A binder for this site on the CheW-like domain-containing protein from Meiothermus faces a mixed chemical problem. The surface consists largely of β-strands, where aromatic and aliphatic side chains lie among charged groups and exposed backbone. Covering it means displacing water from both kinds of surface, which is favorable for the nonpolar parts but costly for any polar group left without a partner.

The target sequence is: MINTTVDKIWVLRLGDTFLGVEPKTFKEVLEVTQPAPVPLAPPPLLGLLSNQGQIVPVFDLSHILQITPGGSGIAALLEFEGQPLAFMIDEVVGLRANLSGAWIAPSPNPLFSAVLEENGKTVQILEVRNLFAHLSVQISSQAPTSDTLSRPVPQA

The starting binder is a nanobody (VHH) of 118 residues: EVQLVESGGGLVQPGRSLTLSCAASGFTRGILHMGWYRQAPGKQRELVAAIFGRITDYADSVKGRFTISRDNAKNSIYLQMNSLRPEDTALYYCAADGWYDGEFGEYWGQGTQVTVSS

Predicted complex (target, then binder):
């Protein structure tokens, strides 16, 4: 059941993988040359950048998707419920509209809300709520809060 | 109210050029994406060109002939259509994704007719 009205998406490419993103959540394409590294932070987090006064975590989703990215130096900036998140992409392929039809199927992977088959390509449509939740847990589990040399870490 | 007003359509001979314009007004926050669509009689509406910041996308049938551009100060987009062909004959719609009254939505103009005929 596709209750979120997947009738228009931006198609992005990361390696040989095509991702779909709803226009509402896709805010900007950023050029990313070197995000500020976070010590001891494992993949998928590449680092942080500042965009219009917000700190934006930048992710490499290739690990989650088990592919090798092309290294194109751009990222898709998403926003969900006021929270920014960016991930590296290789290309913005284009906008697809009028997607009602039998070529949209549920995805078994909770990071995707649906799978679209179009012109011999499989496009995996991101479930942005689940993506943000998954990636936010990764940040929280790895990042010490505040500078331990100058301030105690508050209990949550 | 949101309004999208297209202009610039008309009857032209094959091989000639037209420029379409679309002015947008009434959005309560910025407009995120804009584009041109077309619908020929008996066919589905299809995307012709889209613009999102510095990103443009074109239908294969118009690549190299059509150019979309945007003037953010005027909340307007343009479609320069060169080397027009009879198969470009269609009603051309402007569409914009943006915010009105706290809700994100897709908004459409009423269309402008382009007819390419000898």

Residues are numbered sequentially along each chain, not by an antibody scheme. All structures here are computer-generated, and every effect on binding is predicted from them rather than measured.

In the starting model, the binder's CDR1 and CDR2 lie against target W10, F26, K27 and the strand around L95, which framework residues also touch. CDR3 reaches target K8 and K24. Each trial edits the baseline, meaning the best design so far.

## Trial 1: D97R

Carrying D97R, the nanobody is predicted to bind far more weakly than the baseline. D97 in CDR3 forms a salt bridge with target K8, whereas the variant yields no reliable bound structure. Arginine presumably replaces an attraction with repulsion between two positive charges.

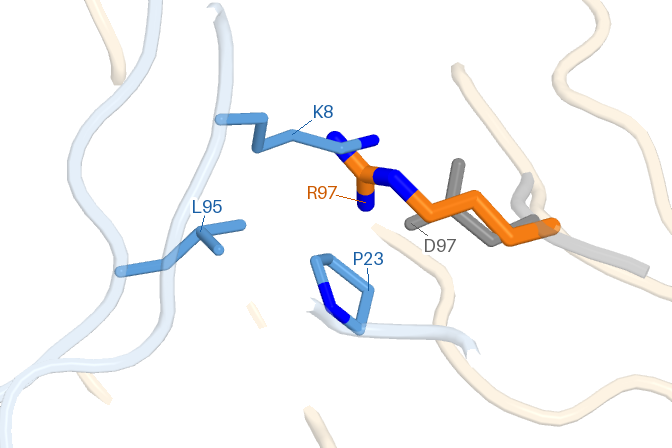
D97R is overlaid on the baseline pose near target K8, P23 and L95, with the old side chain gray, the new one orange and target residues blue. In every panel, a dashed line is a polar contact in that particular model; only those that persist from model to model count as bonds in the text.

## Trial 2: F52Y

If the binder takes on F52Y, its engagement is expected to be severely impaired. F52 in CDR2 rests against target W10, F26, K27 and E28; with tyrosine, the binder's placement becomes uncertain. The added hydroxyl may lack either room or a hydrogen-bonding partner.

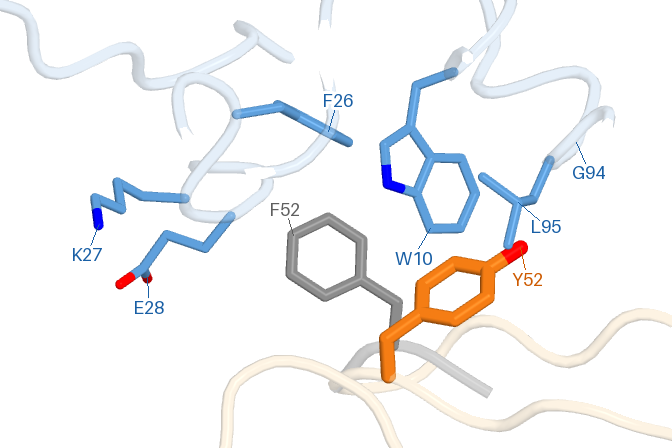
F52Y is shown with target W10, F26, K27 and E28.

## Trial 3: D57G

D57G is predicted to be strongly affinity-reducing. D57 in CDR2 lies against target G94, hydrogen-bonds to the L95 backbone and pairs with R96. Glycine has no side chain to supply these interactions, which probably explains why no dependable complex emerges.

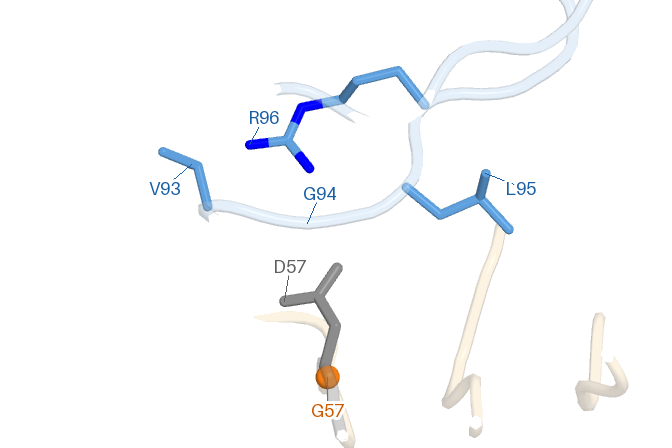
D57G is overlaid on the baseline pose beside target G94, L95 and R96.

## Trial 4: D57E

With D57E, the nanobody is modelled as a much weaker binder than the baseline. Glutamate retains the charge that pairs with target R96, yet the variant cannot be placed reliably. One extra methylene may carry the carboxylate beyond the spot where it meets both R96 and the L95 backbone.

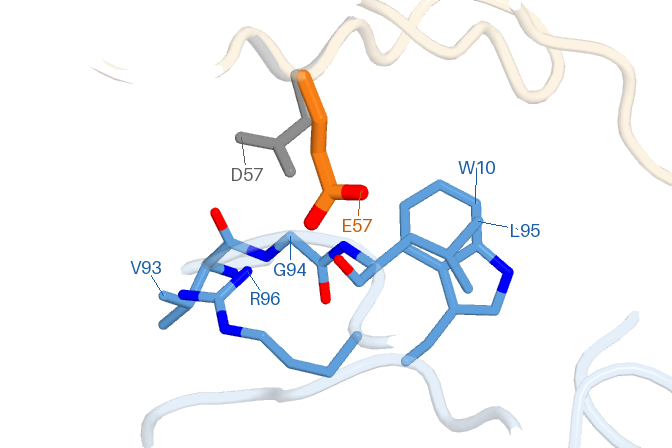
D57E is overlaid on the baseline pose near target W10, G94, L95 and R96.

## Trial 5: W99F

If W99F is introduced, predicted engagement falls sharply. W99 in CDR3 leans on target K24, and the smaller ring leaves the bound arrangement unresolved. That single contact does not readily explain so large an effect.

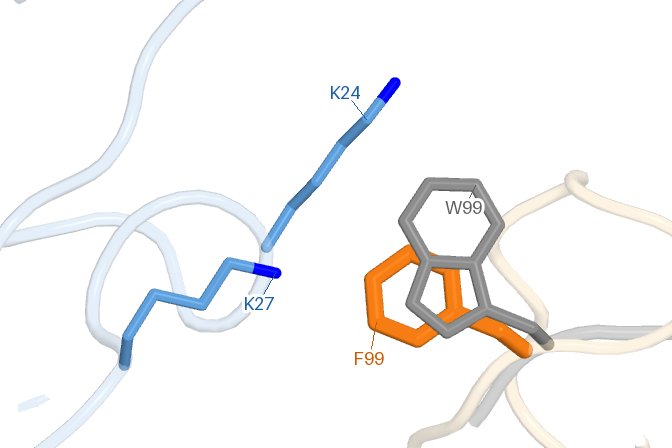
W99F is overlaid on the baseline pose beside target K24 and K27.

## Trial 6: E106Q

E106Q is computed to reduce affinity greatly. E106 in CDR3 forms a salt bridge with target K8 while lying near the like-charged D7. Neutral glutamine gives no trustworthy complex, suggesting that the attraction matters more than relief of the repulsion.

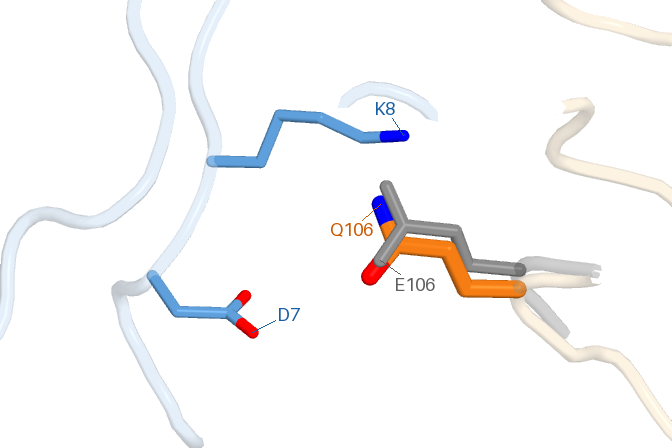
E106Q is overlaid on the baseline pose beside target D7 and K8.

## Trial 7: H33T

Carrying H33T, the nanobody is predicted to bind far more strongly than the baseline. H33 in CDR1 touches target W10 and P23 and hydrogen-bonds to W10. Threonine gives up P23 but keeps both interactions with W10, and binder R54 gains a hydrogen bond to the target's V29 backbone. A smaller polar residue may let the neighboring loop settle more favorably. H33T is carried forward.

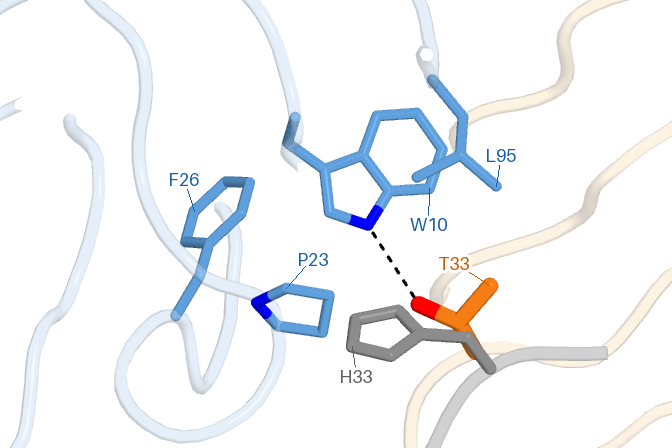
H33T is shown with target W10, P23, F26 and L95.

## Trial 8: F52L

If the binder takes on F52L, its engagement is expected to be greatly enhanced. Leucine retains contact with target W10, F26 and K27, losing E28. Meanwhile binder L32, A50 and I55 gain contacts with target K27, W10 and F26, respectively. Replacing the rigid ring plausibly lets these neighbors close in. The baseline becomes H33T+F52L.

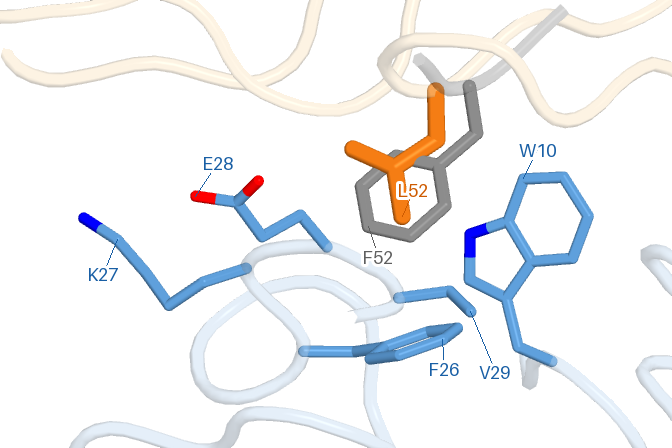
F52L is shown with target W10, F26, K27, E28 and V29.

## Trial 9: L52V

L52V is predicted to be roughly affinity-neutral. Valine reaches the same target residues as leucine, although binder I55 loses contact with target W10 and F26. Position 52 appears to accept either compact aliphatic group. Leucine stays in the baseline.

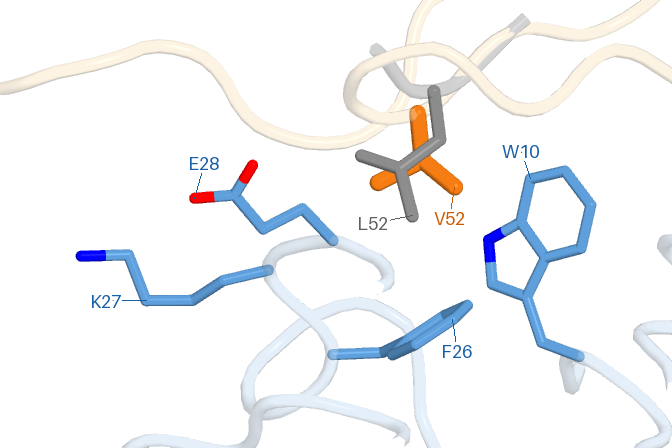
L52V is shown with target W10, F26, K27 and E28.

## Trial 10: A50M

With A50M, modelled binding is much weaker than the baseline's. Both alanine and methionine at this CDR2 position touch target W10 and L95, so the contacts alone do not explain the loss. The longer side chain may crowd a space suited to a methyl group.

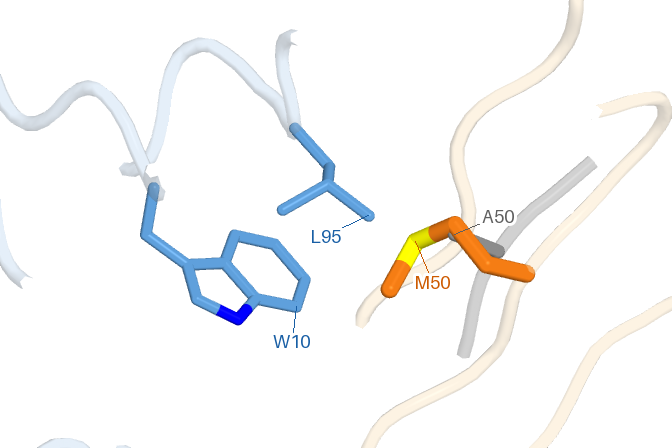
A50M is shown with target W10 and L95.

## Trial 11: T33M

If T33M is introduced, engagement is predicted to be impaired. Methionine touches target W10, P23 and L95 but loses threonine's hydrogen bond to W10. Binder A50 parts from target W10 and L95, and binder F104 from P23. A new hydrogen bond between binder Q44 and target N98 apparently cannot offset the disturbance.

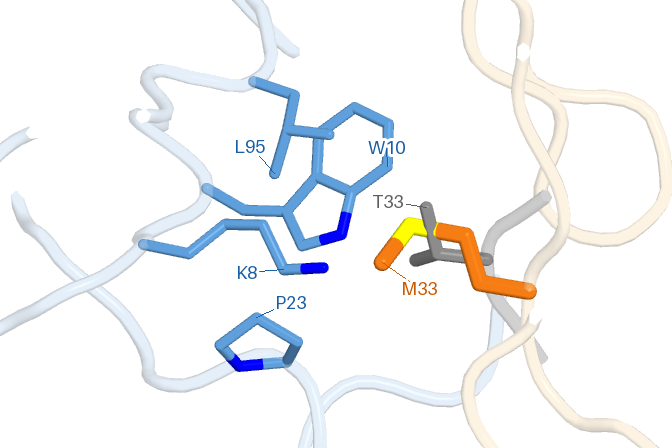
T33M is shown with target K8, W10, P23 and L95.

## Trial 12: I51F

I51F is computed to be affinity-reducing. I51 in CDR2 has no persistent contact with the target, and phenylalanine only grazes target W10. However, binder A50 loses W10 and binder I55 loses target F26, suggesting that the ring acts indirectly by shifting the loop.

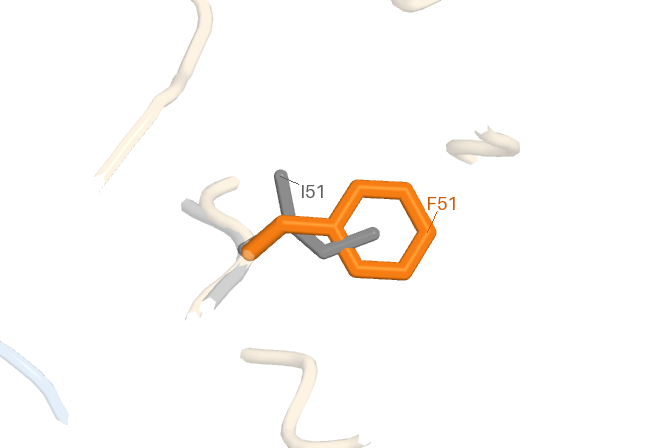
I51F is shown with no target residue near enough to be drawn.

## Trial 13: F104D

Carrying F104D, the nanobody is expected to bind about as well as the baseline. F104 in CDR3 covers target P23 and K24, whereas aspartate merely brushes K24. Binder I55 loses target F26, but binder D97 picks up P23, perhaps compensating in part. The edit is not kept.

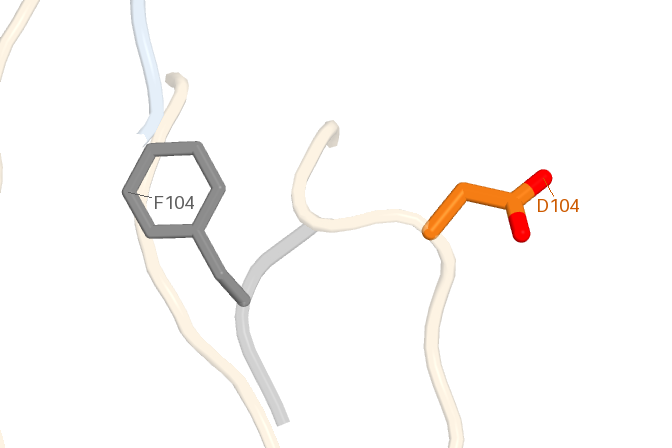
F104D is shown with the baseline binder overlaid on the new pose and no target residue near enough to be drawn.

## Trial 14: A50K

If the binder takes on A50K, its predicted engagement is severely impaired. Alanine fits against target W10 and L95, while lysine leaves no credible bound arrangement. Lysine probably shares methionine's problem of size and adds the cost of burying a charge among nonpolar groups.

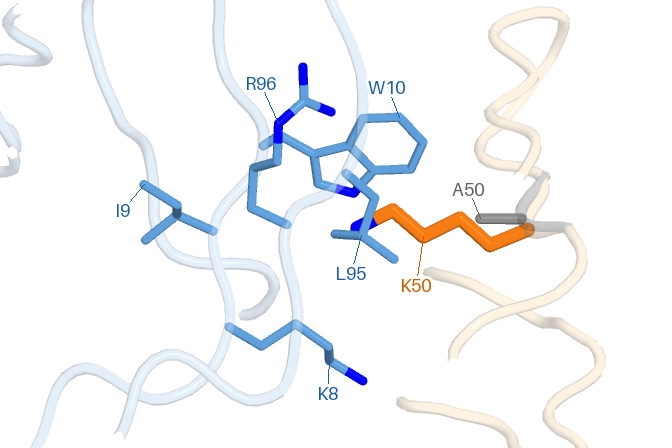
A50K is overlaid on the baseline pose near target K8, W10, L95 and R96.

## Trial 15: D57I

D57I is predicted to lower affinity sharply. Isoleucine touches target W10, G94 and L95, but forms neither aspartate's hydrogen bond to the L95 backbone nor its salt bridge with R96. Binder A50 also loses W10 and L95. Nonpolar contact seems a poor substitute for a precisely placed carboxylate.

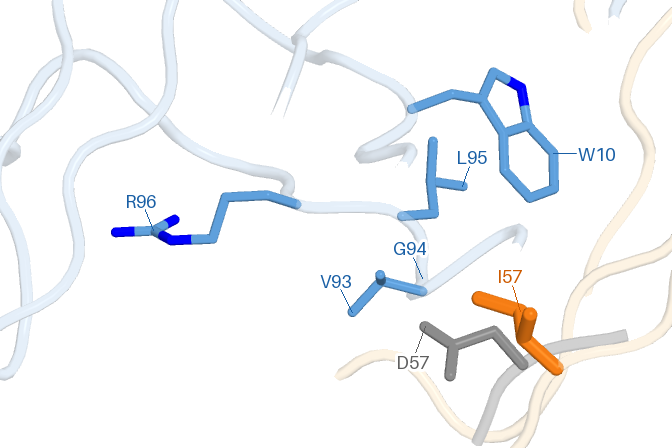
D57I is shown with target W10, G94, L95 and R96.

## Trial 16: W99D

With W99D, modelled binding is little different from the baseline's. Aspartate gives up the contact with target K24 and finds no lasting partner, while target P23 exchanges binder F104 for D97. Tryptophan thus seems dispensable here, though it is retained. The contacts do not explain the contrast with W99F, which was made on a different baseline.

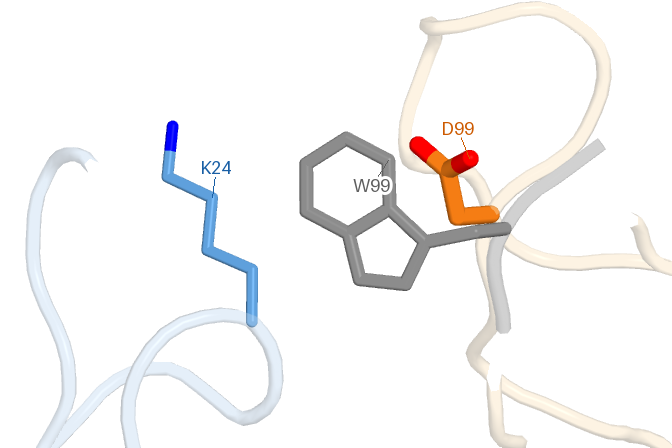
W99D is shown beside target K24.

## Trial 17: T33F

If T33F is introduced, engagement is expected to suffer greatly. Phenylalanine cannot reproduce threonine's hydrogen bond to target W10, and the complex is no longer well defined. Together with histidine and methionine, it suggests that bulk is poorly accommodated at position 33.

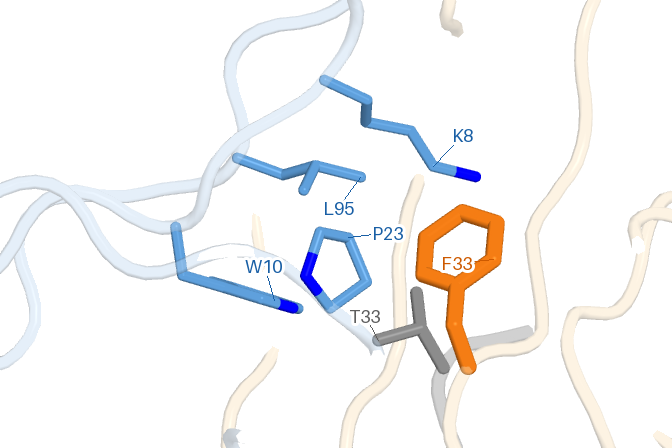
T33F is overlaid on the baseline pose near target K8, W10, P23 and L95.

## Trial 18: R54N

R54N is computed to be about affinity-neutral. R54 in CDR2 hydrogen-bonds to the backbone of target V29, whereas asparagine makes no consistent contact, and binder I55 loses target F26. Neither interaction appears essential. The baseline keeps arginine.

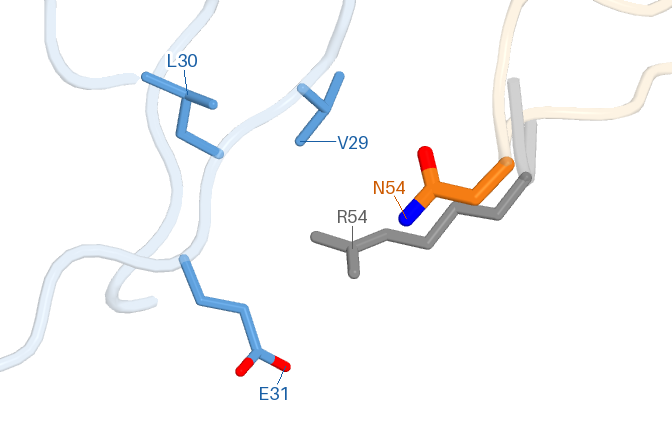
R54N is shown with target V29, L30 and E31.

## What the target wants from a binder

The best design overall is H33T+F52L, which is predicted to bind far better than the start and has a confidently modelled interface.

Its sequence is: EVQLVESGGGLVQPGRSLTLSCAASGFTRGILTMGWYRQAPGKQRELVAAILGRITDYADSVKGRFTISRDNAKNSIYLQMNSLRPEDTALYYCAADGWYDGEFGEYWGQGTQVTVSS

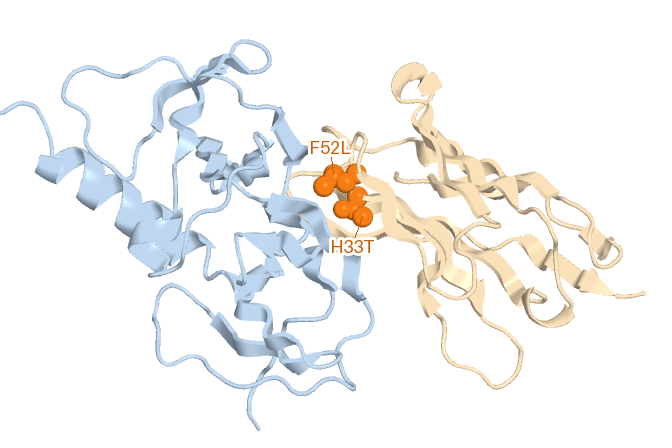
The final complex is shown with the target pale blue, the binder pale orange and the side chains changed by H33T+F52L as orange spheres.

The predictions favor compact side chains around target W10: a small hydrogen-bonding threonine at binder position 33, alanine at 50, and leucine or valine at 52, with isoleucine retained at 51. Around this core they favor well-placed acids, with binder D57 meeting the target's L95 backbone and R96, and binder D97 and E106 pairing with target K8. Binder positions 54, 99 and 104 look more permissive, each accepting a smaller polar residue in the final background, although W99F warrants caution.

The changes predicted to harm binding are bulky residues at 33 or 50, aromatic rings at 51 or 52, loss or lengthening of the aspartate at 57, and removal or reversal of negative charge facing target K8.